Design review: a minibinder for a bacterial DUF86 domain-containing protein

The target was a DUF86 domain-containing protein from Bacteria, possibly one domain of a longer chain.

Target sequence: MNLKNDRIYLEHILDEIYRIEDFLQGWTENEFLTSDVTADHYAVVRGLEIIGEAASKVSQAYRNDHPELPWRDMIDMRNKVIHEYLSVEYSVVWKTATEDLPLLKRQIESVLKA

The starting design was a 72-residue minibinder.

Starting sequence: QHPYAVFPKEILIDLLPRVYDLIEDLREELEELEANADDEDDAEEAEKTAEYIEDFTELRASLANYIIEISQ

The two are predicted to dock like this:
């Protein structure tokens, strides 16, 4: 009788990673760091926040069954990027989105395939 | 002059209630971690979580005050 599905949260995380990748397609790091359009930075921060929030809603039982996923890092992602956005530290937002998400994507895809 | 002056007011207003919700989520997480405090990894994470709660509580107050200031 569980109306929540832990795999659905993982699917939402994966969908959000795809959305961030699509949004950033064609961007360079320099363009992102020097942009005056803070709404673009915020769009990425919102996506990273959604990922962290979705990860925090996955049941502990499911997390215990999948220790190969970086649960603490995903949840911390939300905390970290909000702080960095308000500090105007867009390099951390950029690196999280372009360096951490590709690895996370592969890890989640692997879990969902099994 | 104020560090938040670079942000559109709409973004700050959108962010304020989410920082509040984040603090509530962190408090629930801290309670769970402290219930398992004899685990070294959970104890370390509890300290980190408590630091985030403190930082975000201060940040929420700063953000709320700034929004009030620029709305006058």
């Amino acid at each position: 009788m569980n109306l929540k599905n832990d795999r659905i949260y993982l699917e939402h995380i994966l969908d959000e990673i795809y959305r961030i990748e699509d949004f950033l397609q064609g961007w360079t790091e320099n363009e992102f760091l020097t942009s005056d359009v803070t709404a673009d930075h915020y769009a990425v921060v919102r996506g990273l926040e959604i990922i962290g929030e979705a990860a925090s809603k996955v049941s502990q039982a499911y997390r215990n069954d999948h220790p190969e996923l970086p649960w603490r890092d995903m949840i911390d992602m939300r905390n970290k990027v909000i702080h960095e956005y308000l500090s105007v530290e867009y390099s951390v937002v950029w690196k999280t989105a372009t360096e951490d998400l590709p690895l996370l994507k592969r890890q989640i895809e692997s879990v969902l395939k099994a | 002059q104020h560090p938040y002056a670079v942000f559109p007011k709409e973004i700050l207003i959108d962010l304020l209630p989410r920082v509040y919700d984040l603090i509530e989520d962190l408090r629930e997480e801290l309670e769970e971690l402290e219930a398992n405090a004899d685990d070294e990894d959970d104890a370390e994470e509890a300290e980190k979580t408590a630091e985030y709660i403190e930082d975000f509580t201060e940040l929420r107050a700063s953000l709320a005050n700034y929004i009030i200031e620029i709305s006058q």

The starting design set a loop and two helices against a largely helical face of the target. In the loop, the binder's Tyr4 and Phe7 lay against the target's Leu86, with Phe7 also reaching Tyr85 and Val88. On the binder's first helix, Ile11 packed on the target's Ala39, Tyr42 and Tyr85, and Leu15 on Leu86. Further along, Arg18 sat near the target's Arg46 and Glu49, while Asp25 and Glu29 paired with Arg78 and Arg72. On the second helix, Glu45 and Lys48 formed salt bridges with the target's Arg72 and Asp76, and Tyr52, Phe56 and Leu59 covered Asn79, Ile82, His83 and Leu86.

No laboratory measurement was made: the structures were computed, and each effect was called from a structure prediction model's interface score. Whether any of these designs really binds is unknown.

The first step made the substitution Arg18Leu on the binder's first helix. The predicted outcome for engagement of the target was an improvement, and Leu18 was carried forward. Arg18 had been close to the target's Arg46, a like charge. Leu18 still packed on Arg46 and Glu49 and added Ile82. Removing the charge clash while gaining a nonpolar contact probably helped.

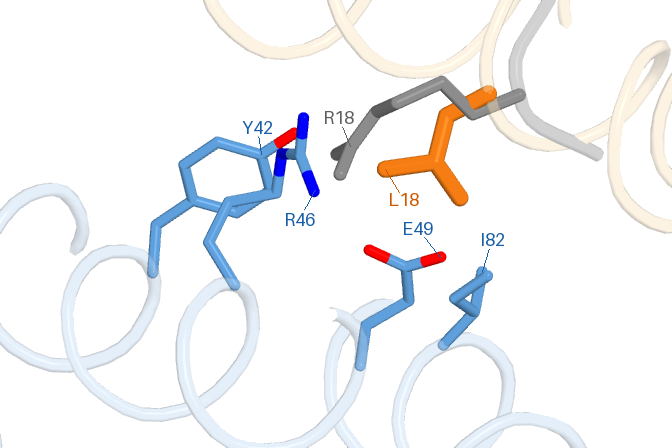
Arg18Leu beside the target's Tyr42, Arg46, Glu49 and Ile82, with the old side chain in gray, the new one in orange and the target's residues in blue. Here and below, any dashes link polar atoms that lie close in one sampled model; only those that persist from model to model count as bonds in the text.

The second step tried Glu45Asp on the binder's second helix. Per the model, it probably did not alter affinity for the target, so Glu45 stayed. Both side chains packed on the target's Arg72 and formed a salt bridge with it. The preserved negative charge plausibly explains the tie.

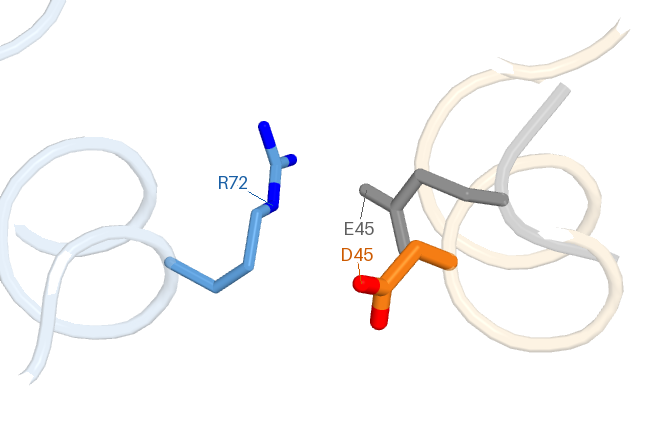
Glu45Asp and the target's Arg72.

The third step tried Asp25Tyr on the first helix. The bottom line was much poorer predicted binding, and Asp25 was kept. In the running best, Asp25 lay near the target's Glu53, a like charge, yet removing that charge did not help. The model could not place the Tyr25 variant reliably, so its contacts cannot explain the loss; the bulk of the new ring may have been a problem.

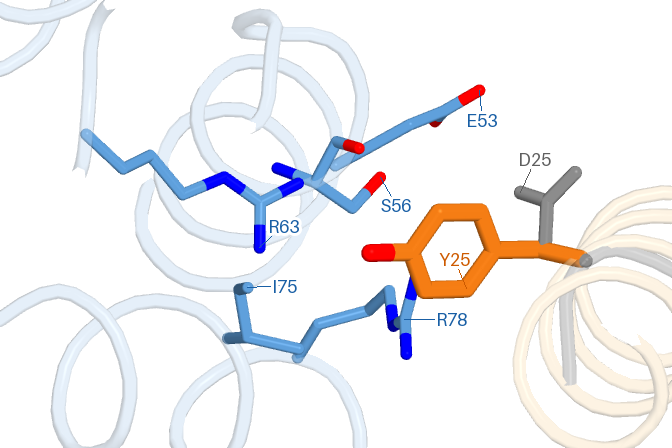
Asp25Tyr, laid onto the earlier design's pose, near the target's Glu53, Ser56, Arg63, Ile75 and Arg78.

The fourth step tried Asp55Gln on the second helix. Judged against the running best, the variant's predicted hold on the target was neither firmer nor looser, and Asp55 remained. Both residues made only a marginal contact with the target's His83, which may be why the exchange mattered so little.

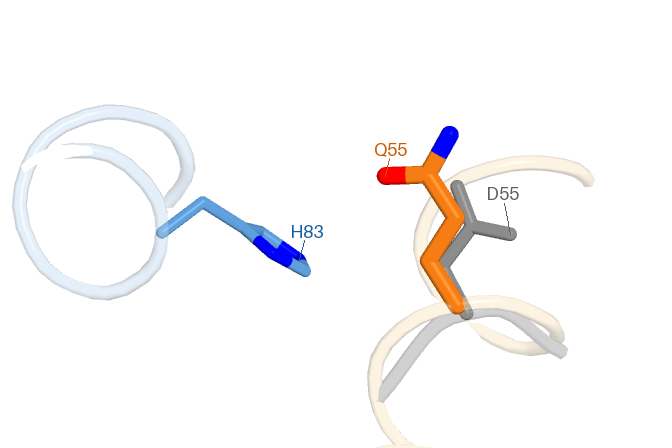
Asp55Gln and the target's His83.

The fifth step combined three substitutions: Phe7Val in the loop, and Lys48Arg and Leu59His on the second helix. The predicted outcome for engagement of the target was an improvement, and all three were carried forward. The edited positions did not show why. Val7 kept the target's Tyr85 but lost Leu86, Arg48 lacked the steady salt bridge Lys48 had made with Asp76, and His59 kept Leu86 but lost His83. Elsewhere, the binder's Leu22 gained Ile82 and Tyr52 gained His83. This step alone could not assign the credit.

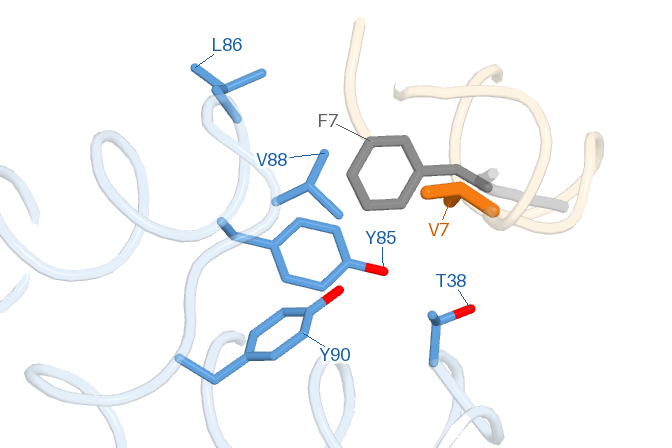
Phe7Val near the target's Thr38, Tyr85, Leu86, Val88 and Tyr90.

The sixth step made Val7Phe, restoring the original loop residue while Arg48 and His59 stayed. Per the model, it probably boosted affinity for the target, and Phe7 was carried forward. Val7 had packed only on the target's Tyr85; Phe7 covered Thr38, Tyr85 and Val88. The larger aromatic side chain probably suited this nonpolar patch better. The result also suggests that the previous gain did not come from Val7.

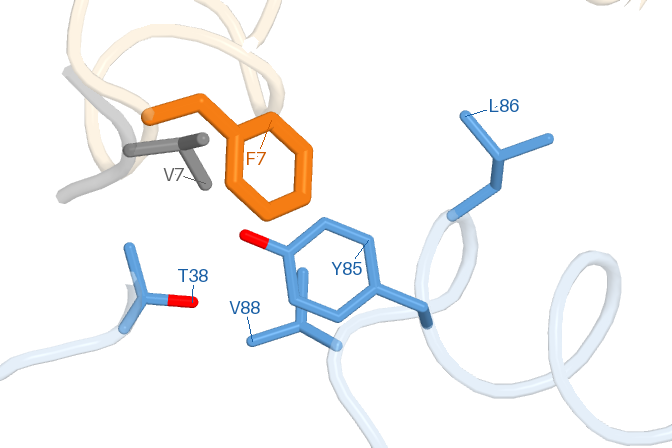
Val7Phe near the target's Thr38, Tyr85, Leu86 and Val88.

The seventh step tried Asp14Met on the first helix. The bottom line was poorer predicted binding, so Asp14 stayed. Asp14 had hydrogen-bonded to the target's Tyr42 and formed a salt bridge with Arg46. Met14 still packed on Tyr42 but could make neither polar link through its side chain, a likely reason for the loss.

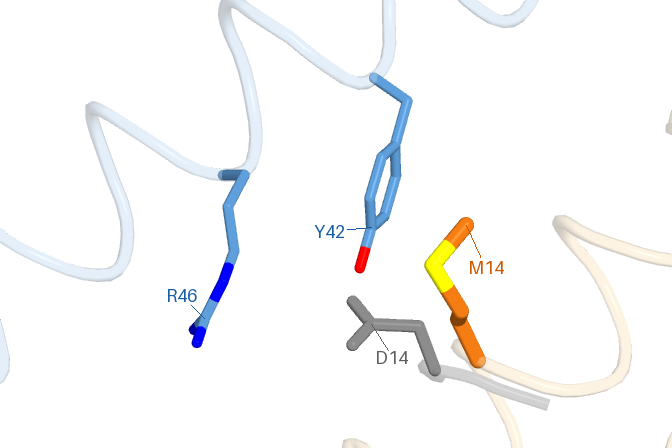
Asp14Met beside the target's Tyr42 and Arg46.

The eighth step combined Leu18Phe, Leu22Phe and Glu29Gln, all on the first helix. Judged against the running best, the variant's predicted hold on the target was far looser, and none was kept. Phe18 retained the target's Arg46, Glu49 and Ile82, and Phe22 even added Asn79 to Arg78 and Ile82. Gln29, being neutral, lost the salt bridge with Arg78, which may have contributed, but the three effects were not separated.

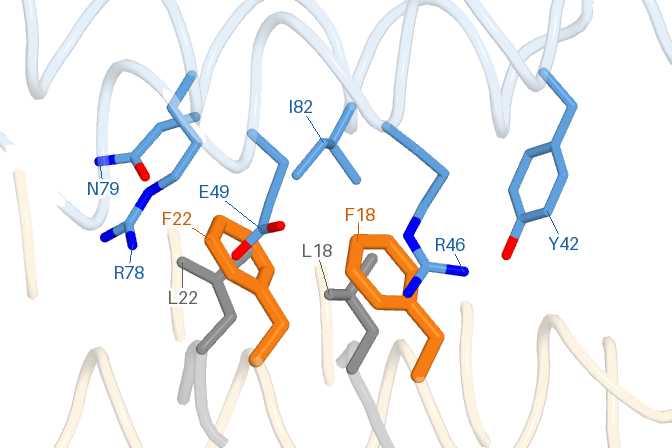
Leu18Phe and Leu22Phe near the target's Tyr42, Arg46, Glu49, Arg78, Asn79 and Ile82.

The ninth step tried Leu18His. The predicted outcome for engagement of the target was a loss, and Leu18 remained. His18 gained hydrogen bonds to the target's Arg46 and Glu49 but gave up packing on Ile82. A more polar side chain was probably a poorer match for that nonpolar neighbor, and the new hydrogen bonds did not make up the difference.

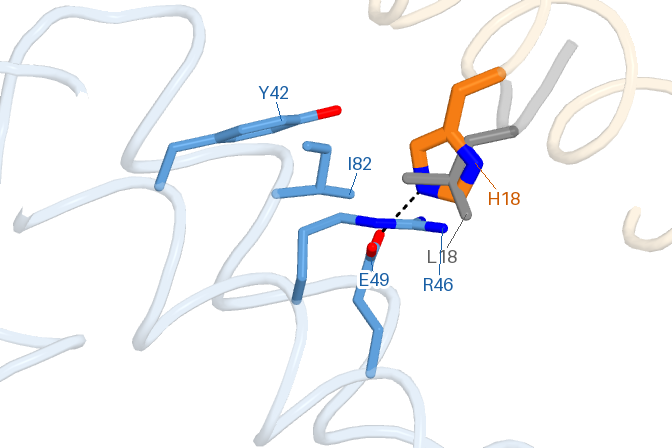
Leu18His beside the target's Tyr42, Arg46, Glu49 and Ile82.

The tenth step tried Ile11Val on the first helix. Per the model, it probably did not alter affinity for the target, and Ile11 was retained. Val11 packed on the same three target residues, Ala39, Tyr42 and Tyr85. The two side chains are both nonpolar and similar in size, which plausibly accounts for the tie.

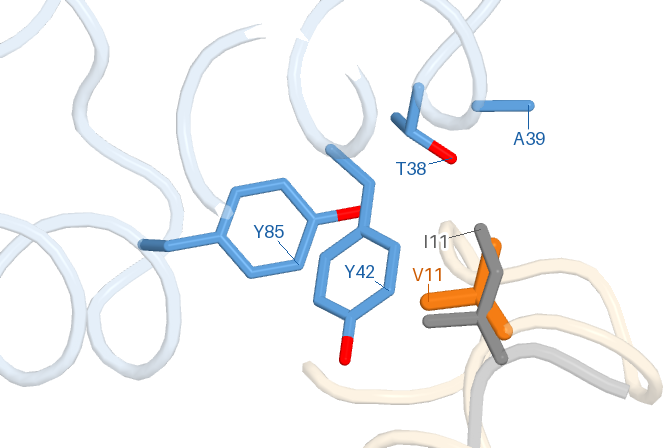
Ile11Val near the target's Thr38, Ala39, Tyr42 and Tyr85.

The eleventh step tried Asp41Gln, near the start of the second helix. The bottom line was predicted binding unaffected, and Asp41 stayed. Asp41 had only grazed the target's Arg72, and Gln41 made no steady contact. The binder's Glu45 picked up a salt bridge with Arg72, which may have offset the lost charge.

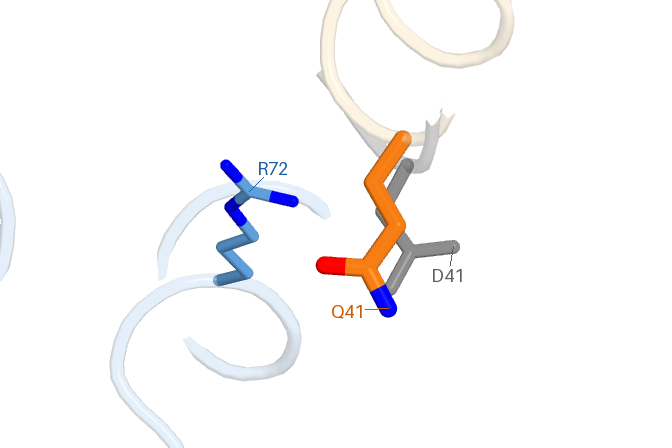
Asp41Gln and the target's Arg72.

The twelfth step combined Glu29Lys on the first helix with Tyr52His and Asp55Glu on the second. Judged against the running best, the variant's predicted hold on the target was far looser, and all three were dropped. Lys29 exchanged a salt bridge with the target's Arg78 for one with Asp76. His52 lost the packing Tyr52 had made on Asn79, Lys80 and His83, and Glu55 lost Asp55's hydrogen bond to His83. Thinner contact along the second helix may have contributed, though no single substitution can be blamed.

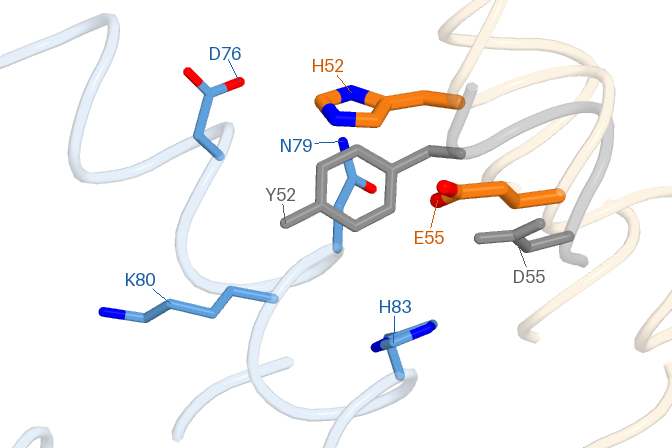
Tyr52His and Asp55Glu near the target's Asp76, Asn79, Lys80 and His83.

The thirteenth step combined Leu15Ala and Leu18Tyr on the first helix with Leu63Pro on the second. The predicted outcome for engagement of the target was a heavy loss, and the running best stood. Leu15 had packed on the target's Tyr42, Tyr85 and Leu86, Leu18 on Arg46, Glu49 and Ile82, and Leu63 on Leu86. The variant had no dependable placement. Proline commonly disrupts helices, so Leu63Pro may have contributed, but the shares remain unknown.

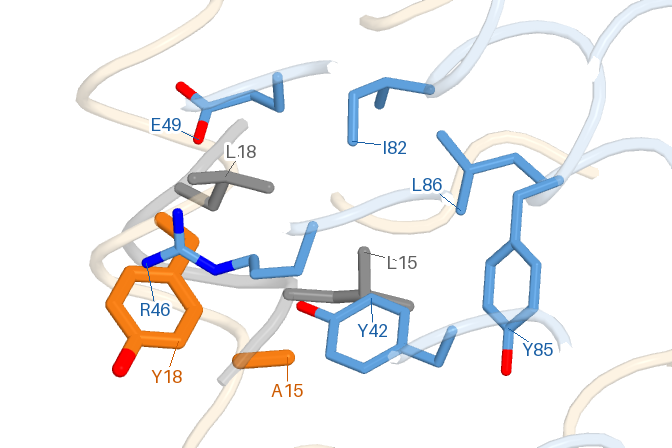
Leu15Ala and Leu18Tyr, laid onto the earlier design's pose, near the target's Tyr42, Arg46, Glu49, Ile82, Tyr85 and Leu86.

The fourteenth step combined Asp14Leu, Leu18Gln and Arg48Ile. Per the model, it probably lowered affinity for the target, and none was kept. Leu14 kept packing on the target's Tyr42 but lost the hydrogen bond there and the salt bridge with Arg46. Gln18 hydrogen-bonded to Tyr42 and Glu49 in place of Leu18's packing, and Ile48 lost Arg48's salt bridge with Asp76. Lost charge pairing probably contributed, but the substitutions were not tested apart here.

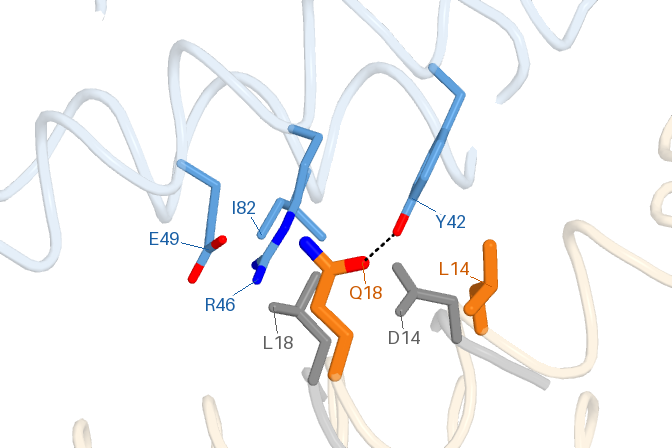
Asp14Leu and Leu18Gln near the target's Tyr42, Arg46, Glu49 and Ile82.

The fifteenth step combined Tyr4Val in the loop, Leu26Met on the first helix and Phe56Ser on the second. The bottom line was much poorer predicted binding, and all three were set aside. Tyr4 and Leu26 had made only slight contacts, whereas Phe56 had packed on the target's Asn79, Ile82, His83 and Leu86. Replacing that large aromatic with small, polar serine may have been costly, but the variant could not be placed with confidence and the effects were not isolated.

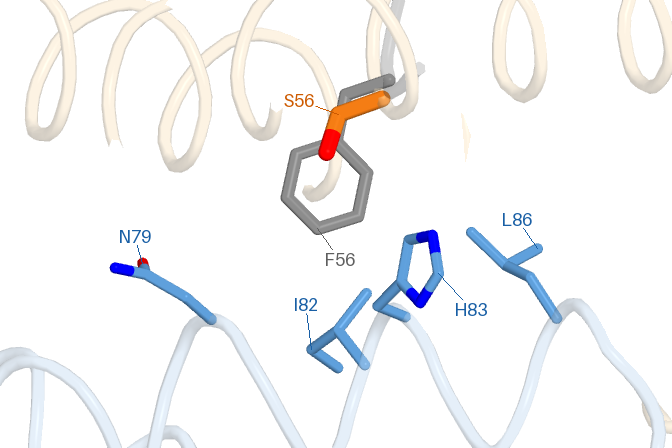
Phe56Ser, laid onto the earlier design's pose, near the target's Asn79, Ile82, His83 and Leu86.

The sixteenth step tried Glu29Trp alone. Judged against the running best, the variant's predicted hold on the target was looser, and Glu29 stayed. Glu29 had formed a salt bridge with the target's Arg78; Trp29 made only a faint contact with Arg72. Losing the negative charge beside these arginines probably hurt.

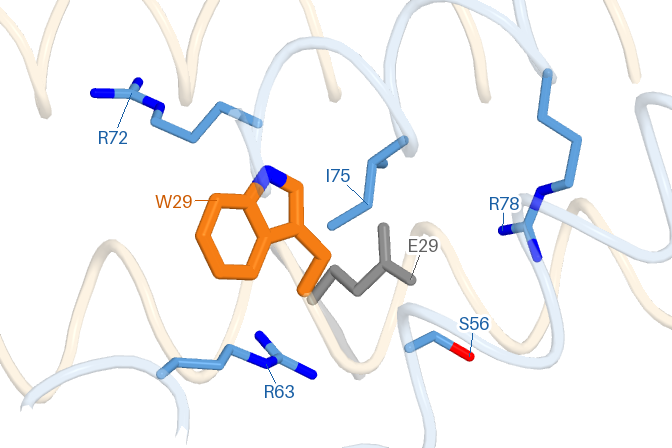
Glu29Trp near the target's Ser56, Arg63, Arg72, Ile75 and Arg78.

The seventeenth step tried Asp42Ala on the second helix. The predicted outcome for engagement of the target was no change, and Asp42 was retained. Ala42 lost the salt bridge with the target's Arg72 and made no steady contact of its own. That charge pair apparently added little to the prediction.

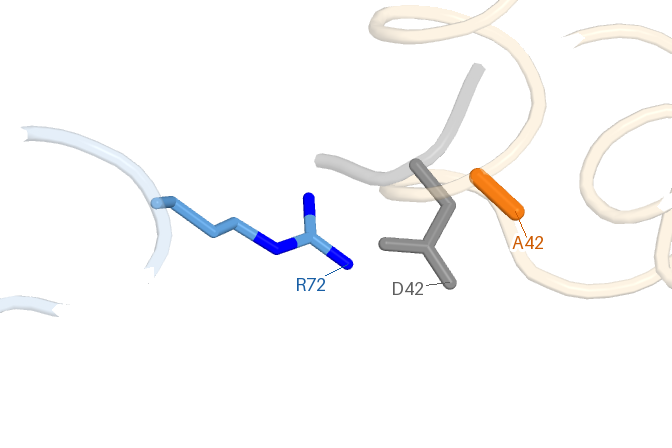
Asp42Ala and the target's Arg72.

The eighteenth step tried Phe7Leu in the loop. Per the model, it probably lowered affinity for the target, and Phe7 remained. Leu7 still packed on the target's Thr38 and Tyr85 but lost Val88. The smaller, non-aromatic side chain probably filled the patch less well.

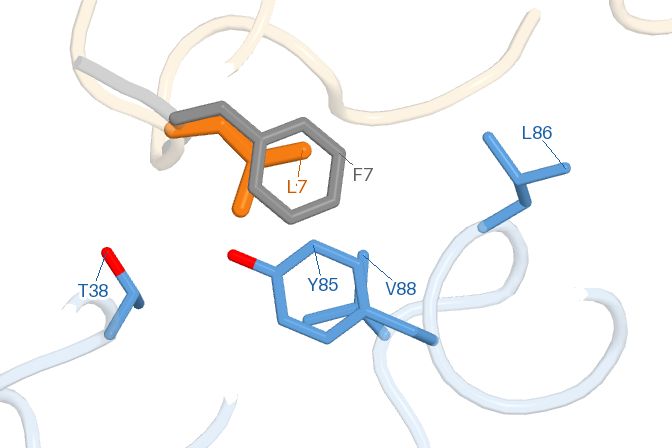
Phe7Leu near the target's Thr38, Tyr85, Leu86 and Val88.

The nineteenth step combined Leu26Lys and Glu29Lys on the first helix with Asp42Glu on the second. The bottom line was much poorer predicted binding, and none was adopted. Glu29 and Asp42 had paired with the target's Arg78 and Arg72, while Leu26 had lightly touched Arg78 and Asn79. Adding positive charge near Arg78 may have hurt, but the variant had no trustworthy pose and the substitutions were not separated.

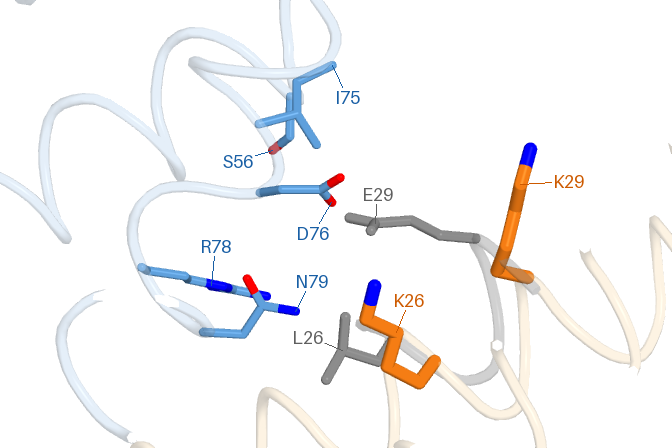
Leu26Lys and Glu29Lys near the target's Ser56, Ile75, Asp76, Arg78 and Asn79.

The overall best was therefore the design reached at the sixth step. It differed from the start by Arg18Leu, Lys48Arg and Leu59His, and was predicted to engage the target far better than the start did.

Final sequence: QHPYAVFPKEILIDLLPLVYDLIEDLREELEELEANADDEDDAEEAERTAEYIEDFTEHRASLANYIIEISQ

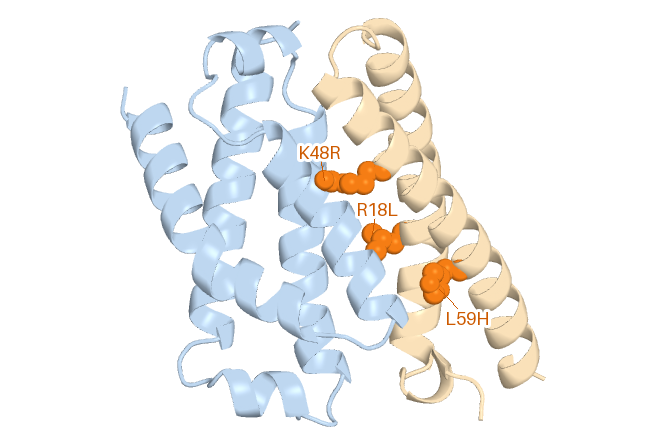
The whole final complex, with the target in pale blue, the binder in pale orange and the side chains that differ from the start as orange spheres.

For this target, the predictions favored a nonpolar core edged by well-placed charge. Position 7 wanted a large aromatic: Phe outperformed both Val and Leu against the target's Thr38, Tyr85 and Val88. Position 11 accepted either Ile or Val beside Ala39, Tyr42 and Tyr85. Position 18 favored Leu near Arg46, Glu49 and Ile82; Arg and His each ranked lower in single swaps, while Phe, Tyr and Gln failed only in combinations. Leu15, Phe56 and Leu63 also packed on the nonpolar surface and are sensible to keep, though their replacements were never tested alone.

Among the charged positions, Asp14 was favored for its polar links to Tyr42 and Arg46, and Glu29 for its salt bridge with Arg78. Asp25 was better left alone than changed to Tyr, for reasons the contacts did not settle. Charge near Arg72 was more forgiving: Glu45 tolerated Asp, Asp41 tolerated Gln and Asp42 tolerated Ala. Asp55 tolerated Gln before its hydrogen bond to His83 appeared in the running best, so that result may not carry over. Arg48 and His59 arrived together in a favorable step, and their separate values remain open.

The predictions advise against positive charge facing Arg46, against giving up the negative charge at position 29, and against shrinking the aromatic at position 7. They also counsel caution with several simultaneous changes along the two helices, since most such combinations lost ground and left their causes tangled.